An aspartate on a helix near the C-terminus of the target, a GUN4-like domain-containing protein, offers a negative charge beside a stretch of small side chains and tyrosines. The binder modelled against this site is a nanobody. All structures and binding outcomes described here come from computational prediction, and none has been measured.

Target sequence: MIEDIKYSAFDEQAVKDILRKCWSLESSSSWTEENPASGQCNVTALVVQDNFGGEILKTLVNETWHFYNFIRGKRYDLTVDQFKVPPNYDDFPANREEAFTGINRTQYAYLSSRFDREYSQR

Starting nanobody: QVQLVESGGGLVQAGGSLRLSCAASGFTLSIYKTNWFRRAPGKEREFVAAIFPDDDITFYTDSVQGRFTISRDHAKNTVSLQMNSLRPEDTAVYYCAAQDIEVPGGSYYWGQGTRVTVSA

Modelled complex:
Amino acid sequence: MIEDIKYSAFDEQAVKDILRKCWSLESSSSWTEENPASGQCNVTALVVQDNFGGEILKTLVNETWHFYNFIRGKRYDLTVDQFKVPPNYDDFPANREEAFTGINRTQYAYLSSRFDREYSQR
Amino acid sequence: QVQLVESGGGLVQAGGSLRLSCAASGFTLSIYKTNWFRRAPGKEREFVAAIFPDDDITFYTDSVQGRFTISRDHAKNTVSLQMNSLRPEDTAVYYCAAQDIEVPGGSYYWGQGTRVTVSA
Repeated sequence: MIEDIKYSAFDEQAVKDILRKCWSLESSSSWTEENPASGQCNVTALVVQDNFGGEILKTLVNETWHFYNFIRGKRYDLTVDQFKVPPNYDDFPANREEAFTGINRTQYAYLSSRFDREYSQR
Repeated sequence: QVQLVESGGGLVQAGGSLRLSCAASGFTLSIYKTNWFRRAPGKEREFVAAIFPDDDITFYTDSVQGRFTISRDHAKNTVSLQMNSLRPEDTAVYYCAAQDIEVPGGSYYWGQGTRVTVSA
């Protein structure tokens, strides 16, 4: 019997709070205590999609793709706090291959497992 | 025809060891993130360990670190959990789960679970 491991409820603030505990230099080389979401958009979009489903979207920010989530009809940019001003969201479709570009699999694995541990204990 | 089947559970005394196995049929585990979760009576499912496909990167929850070892056998299409120094608190139904991390929102496959009872 197949049972879905994904969470059916999505609480944006609870997820963001857990992500702040999980983000580190292991998930992005741009991480700082003052800006823990810095450089985390790819890895975060992937891990959130793993756990809550939905689609990955992208928009162009300063000539670089910025990735975020679309879950049950609503956009969620869980790394928006890395920016002083929120981006203009073009909501272009994206896929996992694009989101993996610019990160390595170790960064993804770190955040994926750290989120599994922290979110299951909350 | 896709299946994950756990085996190796049983009754063991505290301090003992068990080796759980998760066997896949109908798909290849080597390209999947494979997790072990457990559910103790009256509790929520909790993460135990994970193994990733590309580098065999592993992660463990704090309470099992140093006691449990997750490993993959590519030829047998299995993932195993070696559980040493077992404690009564490890008593639970253990589930393996696999997700294709290359596919958007890829399906999770769950086994039916194998029961582990650790007696004092």

Numbering runs sequentially along each chain and follows no antibody scheme. The aspartate, target Asp116, initially pairs with binder Lys33 in CDR1. Binder Phe52, Ile57 and Phe59 in CDR2 cover the same helix between Thr106 and Ser113, while CDR3 reaches target Asp50, Arg96 and the N-terminal loop. Both chains have a Tyr108.

## Mutant 1

Against the starting design, Lys33Val + Glu102Tyr loses on predicted affinity. Valine cannot replace the lysine's salt bridge to target Asp116 or its hydrogen bond to Ser112. In CDR3, Tyr102 packs against target Phe100 and Arg105, but holds the arginine by a hydrogen bond where glutamate made a salt bridge. Either lost charge pair could account for the decline.

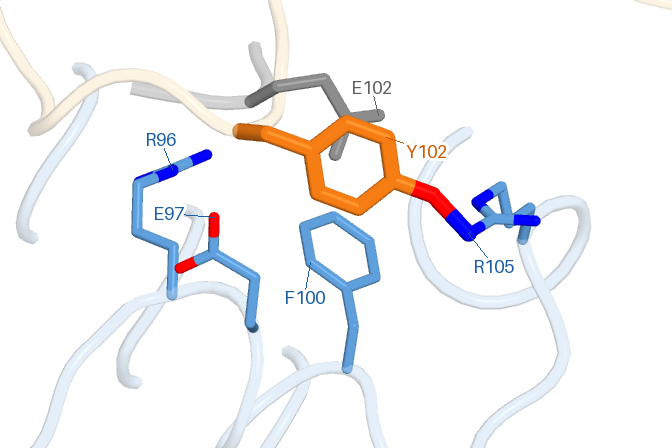
Glu102Tyr is shown near target Phe100 and Arg105, with the old side chain gray, the new one orange and target residues blue. These views use one predicted model apiece and draw its polar contacts as dashes; a bond that most other predictions lack is treated as absent in the text.

## Mutant 2

In this model, Ile57Leu + Ile101Glu appears to leave the nanobody far worse at binding. The isoleucines rest against target Thr106 and Ala109 (position 57) and target Tyr108 (position 101), and the mutant cannot be placed reliably. Burying a carboxylate against an aromatic ring is plausibly costly, though the leucine may share the blame.

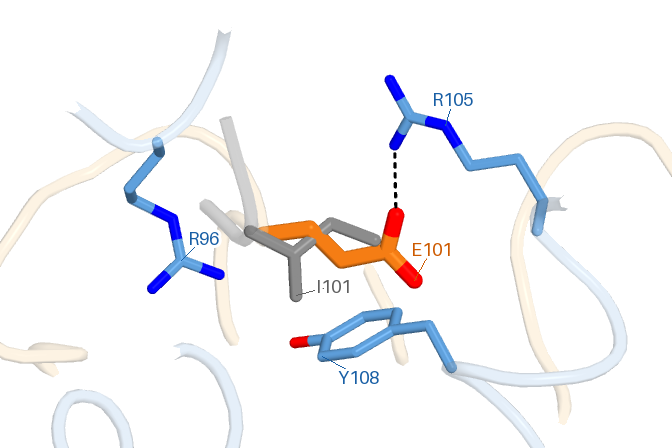
Ile101Glu is shown with target Arg96, Arg105 and Tyr108.

## Mutant 3

Swap in Phe59Gln + Glu102Trp and predicted binding ends up much weaker. A polar amide replaces the ring covering target Ala109, Tyr110 and Ser113, and a bulky indole replaces the acidic partner of target Arg105. No dependable complex emerges, and the two effects cannot be separated.

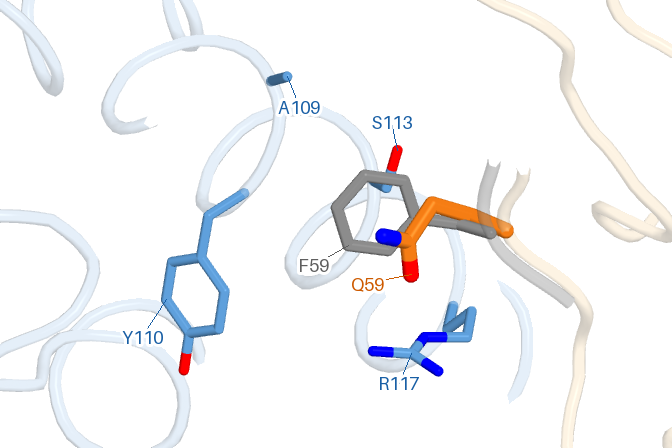
Phe59Gln is shown with target Ala109, Tyr110, Ser113 and Arg117.

## Mutant 4

The binder bearing Phe59Ile is predicted to engage the target far less tightly than the starting design does. Its placement becomes uncertain. Isoleucine is hydrophobic but smaller than phenylalanine, so this background may depend on the ring's broad contact with target Ala109, Tyr110 and Ser113.

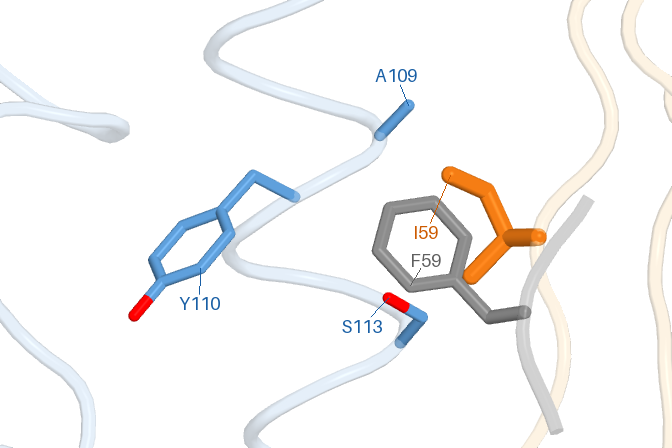
Phe59Ile is shown with target Ala109, Tyr110 and Ser113.

## Mutant 5

For Ile101Leu + Gly106Ala, the computed verdict is an improved binder. Leu101 keeps the packing against target Tyr108 and adds Asp50, which Ala106 only grazes. Binder Gly105 gains backbone hydrogen bonds to target Gln49 and Asp50, while CDR3 releases target Arg96 and Arg105. The loop seems to settle into a better register, although neither edit is tested alone. Both are carried forward in the working design.

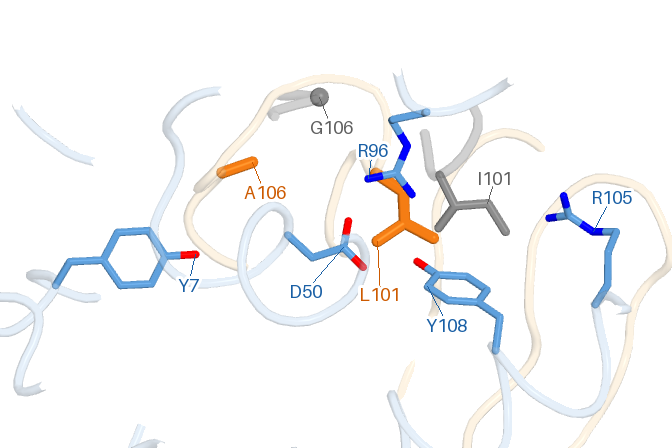
Ile101Leu + Gly106Ala is shown with target Asp50, Arg96 and Tyr108.

## Mutant 6

The expected effect of Phe52Ser + Phe59Asn on affinity is severely detrimental. In the working design, Phe52 covers target Tyr108, Ala109 and Ser112, and Phe59 covers Tyr110, Ser113 and Arg114. Small polar replacements probably strip away too much nonpolar surface, and the model finds no convincing arrangement.

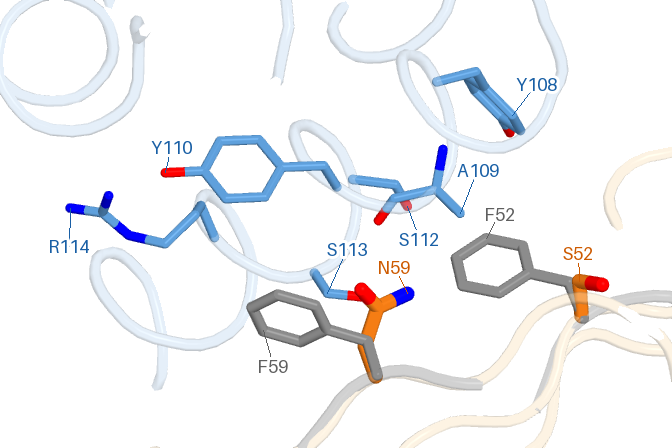
Phe52Ser + Phe59Asn is overlaid on the earlier pose, beside target Tyr108, Ala109, Tyr110 and Ser113.

## Mutant 7

Against the working design, Ile57Leu + Tyr108Gln loses heavily on predicted affinity. Leu57 only brushes target Arg105 and Ala109, where isoleucine packs. Binder Tyr108, in CDR3, lies against target Ile5 and hydrogen-bonds to Asp116, and glutamine keeps neither contact. Two separate parts of the interface thus appear to loosen together.

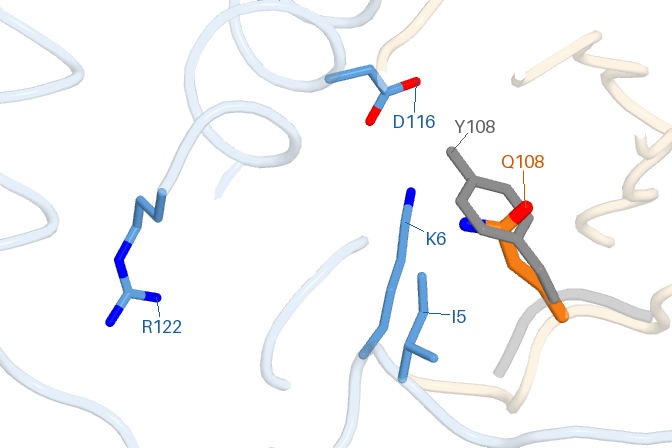
Binder Tyr108Gln is shown with target Ile5, Lys6 and Asp116.

## Mutant 8

In this model, Lys33Leu + Pro104Ala leaves binding no better or worse. Leu33 gives up target Ser112 and Asp116 to pack against Ala109, and Ala104 leaves the proline's site on target Gln49 and Gly53. The nanobody shifts, gaining framework contacts with target Lys6, Ser120 and Arg122 that may compensate. Neither edit is kept.

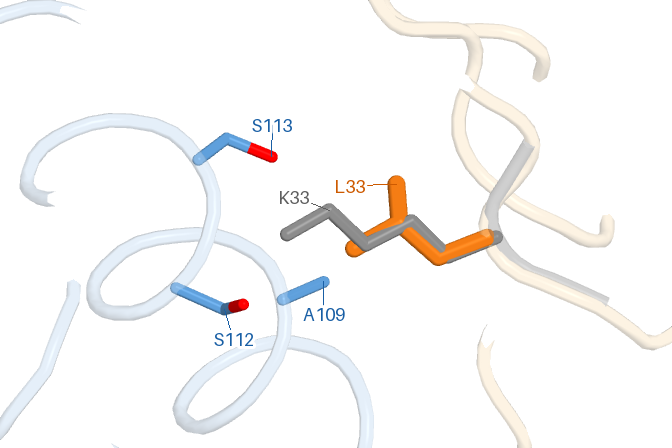
Lys33Leu is shown near target Ala109, Ser112 and Ser113, with the old binder overlaid on the new pose.

## Mutant 9

Swap in Gln99Leu and the nanobody ends up a weaker binder in the prediction. This CDR3 glutamine hydrogen-bonds to the backbone of target Asp50, whereas leucine has no polar side-chain group and finds no lasting contact. Binder Ile57 and Leu101 also lose some packing, suggesting that the bond helps seat the wider interface.

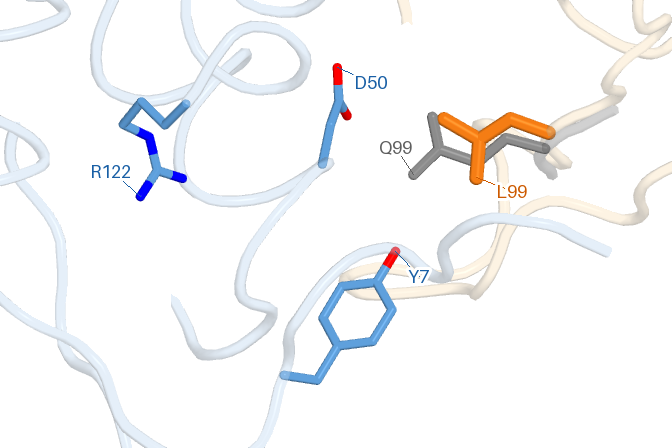
Gln99Leu is shown with target Tyr7, Asp50 and Arg122.

## Mutant 10

The binder bearing Lys33Thr + Ser107Phe is expected to hold the target far less tightly than the working design does. No reliable complex is found. Threonine cannot reproduce the salt bridge to target Asp116, and phenylalanine adds bulk where the CDR3 serine has no stable partner. Since mutant 8 tolerates losing Lys33, the missing charge may not be the whole explanation.

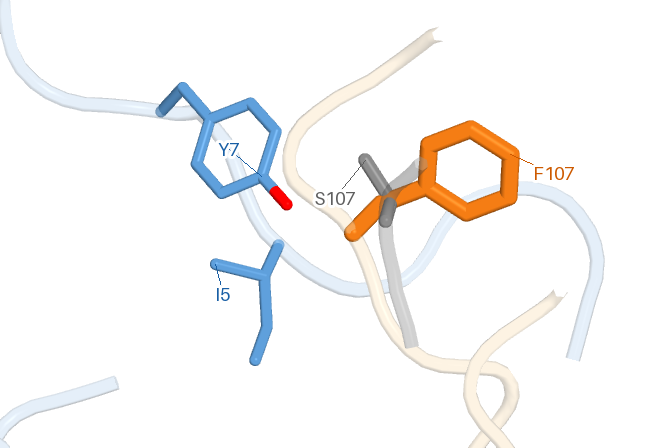
Ser107Phe is overlaid on the earlier pose, beside target Ile5 and Tyr7.

## Mutant 11

For Lys33Arg + Ser107Arg, the computed verdict is a greatly impaired binder. Arg33 preserves the lysine's bonds to target Ser112 and Asp116, and Arg107 merely skims target Ile2 and Asp4. These contacts do not explain so large a loss.

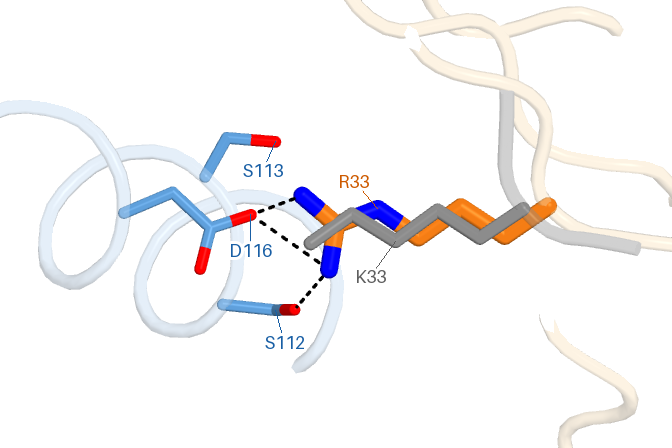
Lys33Arg is shown with target Ser112, Ser113 and Asp116.

## Mutant 12

No effect on affinity is expected from Ser107Gly + Tyr108Arg. Arg108 replaces the tyrosine's hydrogen bond to target Asp116 with a salt bridge and makes a backbone hydrogen bond to Glu3, which Gly107 touches lightly. However, binder Pro104 loses target Gly53 and binder Gly105 loses target Gln49, so gains and losses may cancel. The working design stays unchanged.

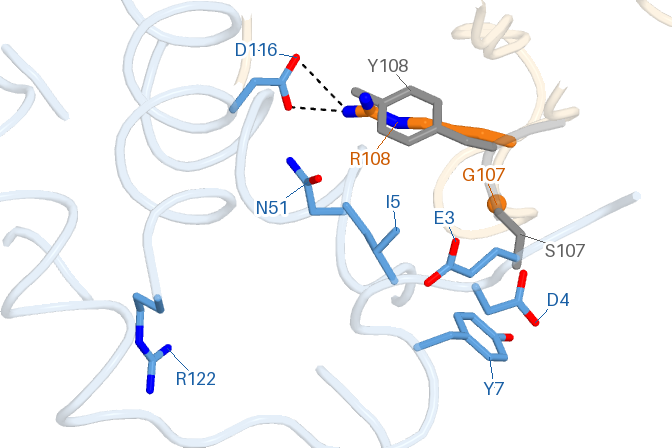
Ser107Gly + Tyr108Arg is shown with target Glu3, Asp4, Ile5 and Asp116.

## Mutant 13

Against the working design, Asp55Glu + Ala106Ile loses badly on predicted affinity. Asp55 in CDR2 forms a salt bridge with target Arg105, and Ala106 just reaches target Asp50. A longer acid might misalign the pair, or isoleucine might crowd CDR3, but without a trustworthy structure both ideas remain conjecture.

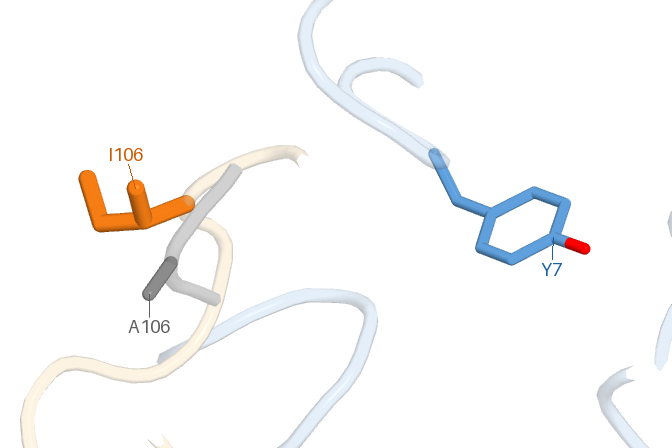
Ala106Ile is shown with target Tyr7.

## Mutant 14

In this model, Phe59Ile appears to leave the working design better at binding. The phenylalanine lies against target Tyr110, Ser113 and Arg114, and isoleucine exchanges Arg114 for Ala109. The edit is kept, despite a lost salt bridge between binder Asp62 and target Arg117.

Compare mutant 4, where the same edit is strongly unfavorable. The backgrounds differ only by Ile101Leu + Gly106Ala, so the rearranged CDR3 presumably changes what fits in CDR2.

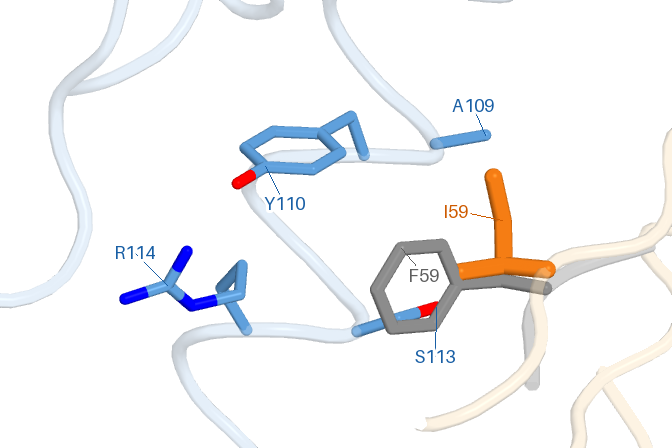
Phe59Ile is shown with target Ala109, Tyr110, Ser113 and Arg114.

## Mutant 15

Swap in Thr34Val + Ser107Gly and predicted binding ends up much like the working design's. Position 34 in CDR1 has no persistent target contact with either side chain. Ser107 now hydrogen-bonds to the backbone of target Asp4, while glycine only grazes that loop, so the bond seems dispensable. Neither edit is retained.

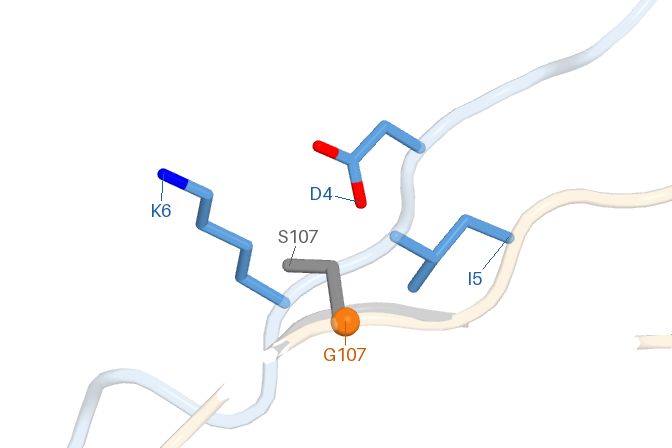
Ser107Gly is shown with target Asp4, Ile5 and Lys6.

## Mutant 16

The expected effect of Asp54Gln + Tyr108Arg on affinity is beneficial. In CDR2, Asp54 no longer has a steady partner, whereas the longer glutamine hydrogen-bonds to target Arg105. Arg108 turns a hydrogen bond to target Asp116 into a salt bridge and also packs against Ile5. Both edits are kept. Neither can be credited alone, particularly as the arginine also appears in the neutral mutant 12.

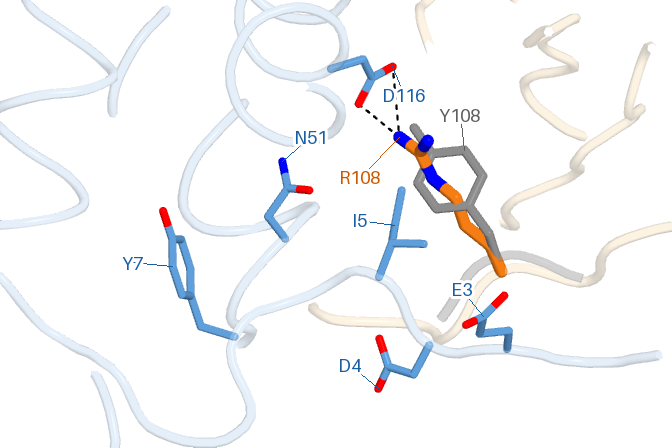
Binder Tyr108Arg is shown with target Glu3, Ile5 and Asp116.

## What the target wants

The best design is mutant 16, which carries Asp54Gln + Phe59Ile + Ile101Leu + Gly106Ala + Tyr108Arg. It is predicted to bind far better than the starting nanobody, with a confidently modelled interface.

Final sequence: QVQLVESGGGLVQAGGSLRLSCAASGFTLSIYKTNWFRRAPGKEREFVAAIFPQDDITIYTDSVQGRFTISRDHAKNTVSLQMNSLRPEDTAVYYCAAQDLEVPGASRYWGQGTRVTVSA

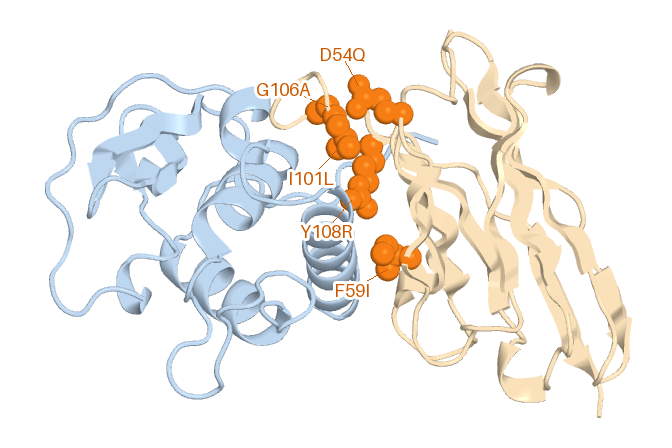
The final complex shows the target in pale blue, the binder in pale orange and the changed side chains as orange spheres.

The predictions favor polar partners around target Asp116: salt bridges from binder Lys33 and Arg108, with a hydrogen bond from Asn35. Along the same helix they favor nonpolar cover from binder Phe47, Phe52, Ile57 and Ile59, with Gln54 bonding to target Arg105. Isoleucine at 59 is preferred only alongside the edited CDR3. Near target Asp50, they favor an amide at binder position 99, leucine at 101 and a small residue at 106, with Gly105 supplying backbone hydrogen bonds.

The clearest edit to avoid is Gln99Leu. Polar residues at binder positions 52 and 59, leucine at 57, glutamate at 101, glutamine at 108 and bulky residues at 106 or 107 are also suspect, as are most tested replacements of Lys33, although each of these is seen only in combination with another edit.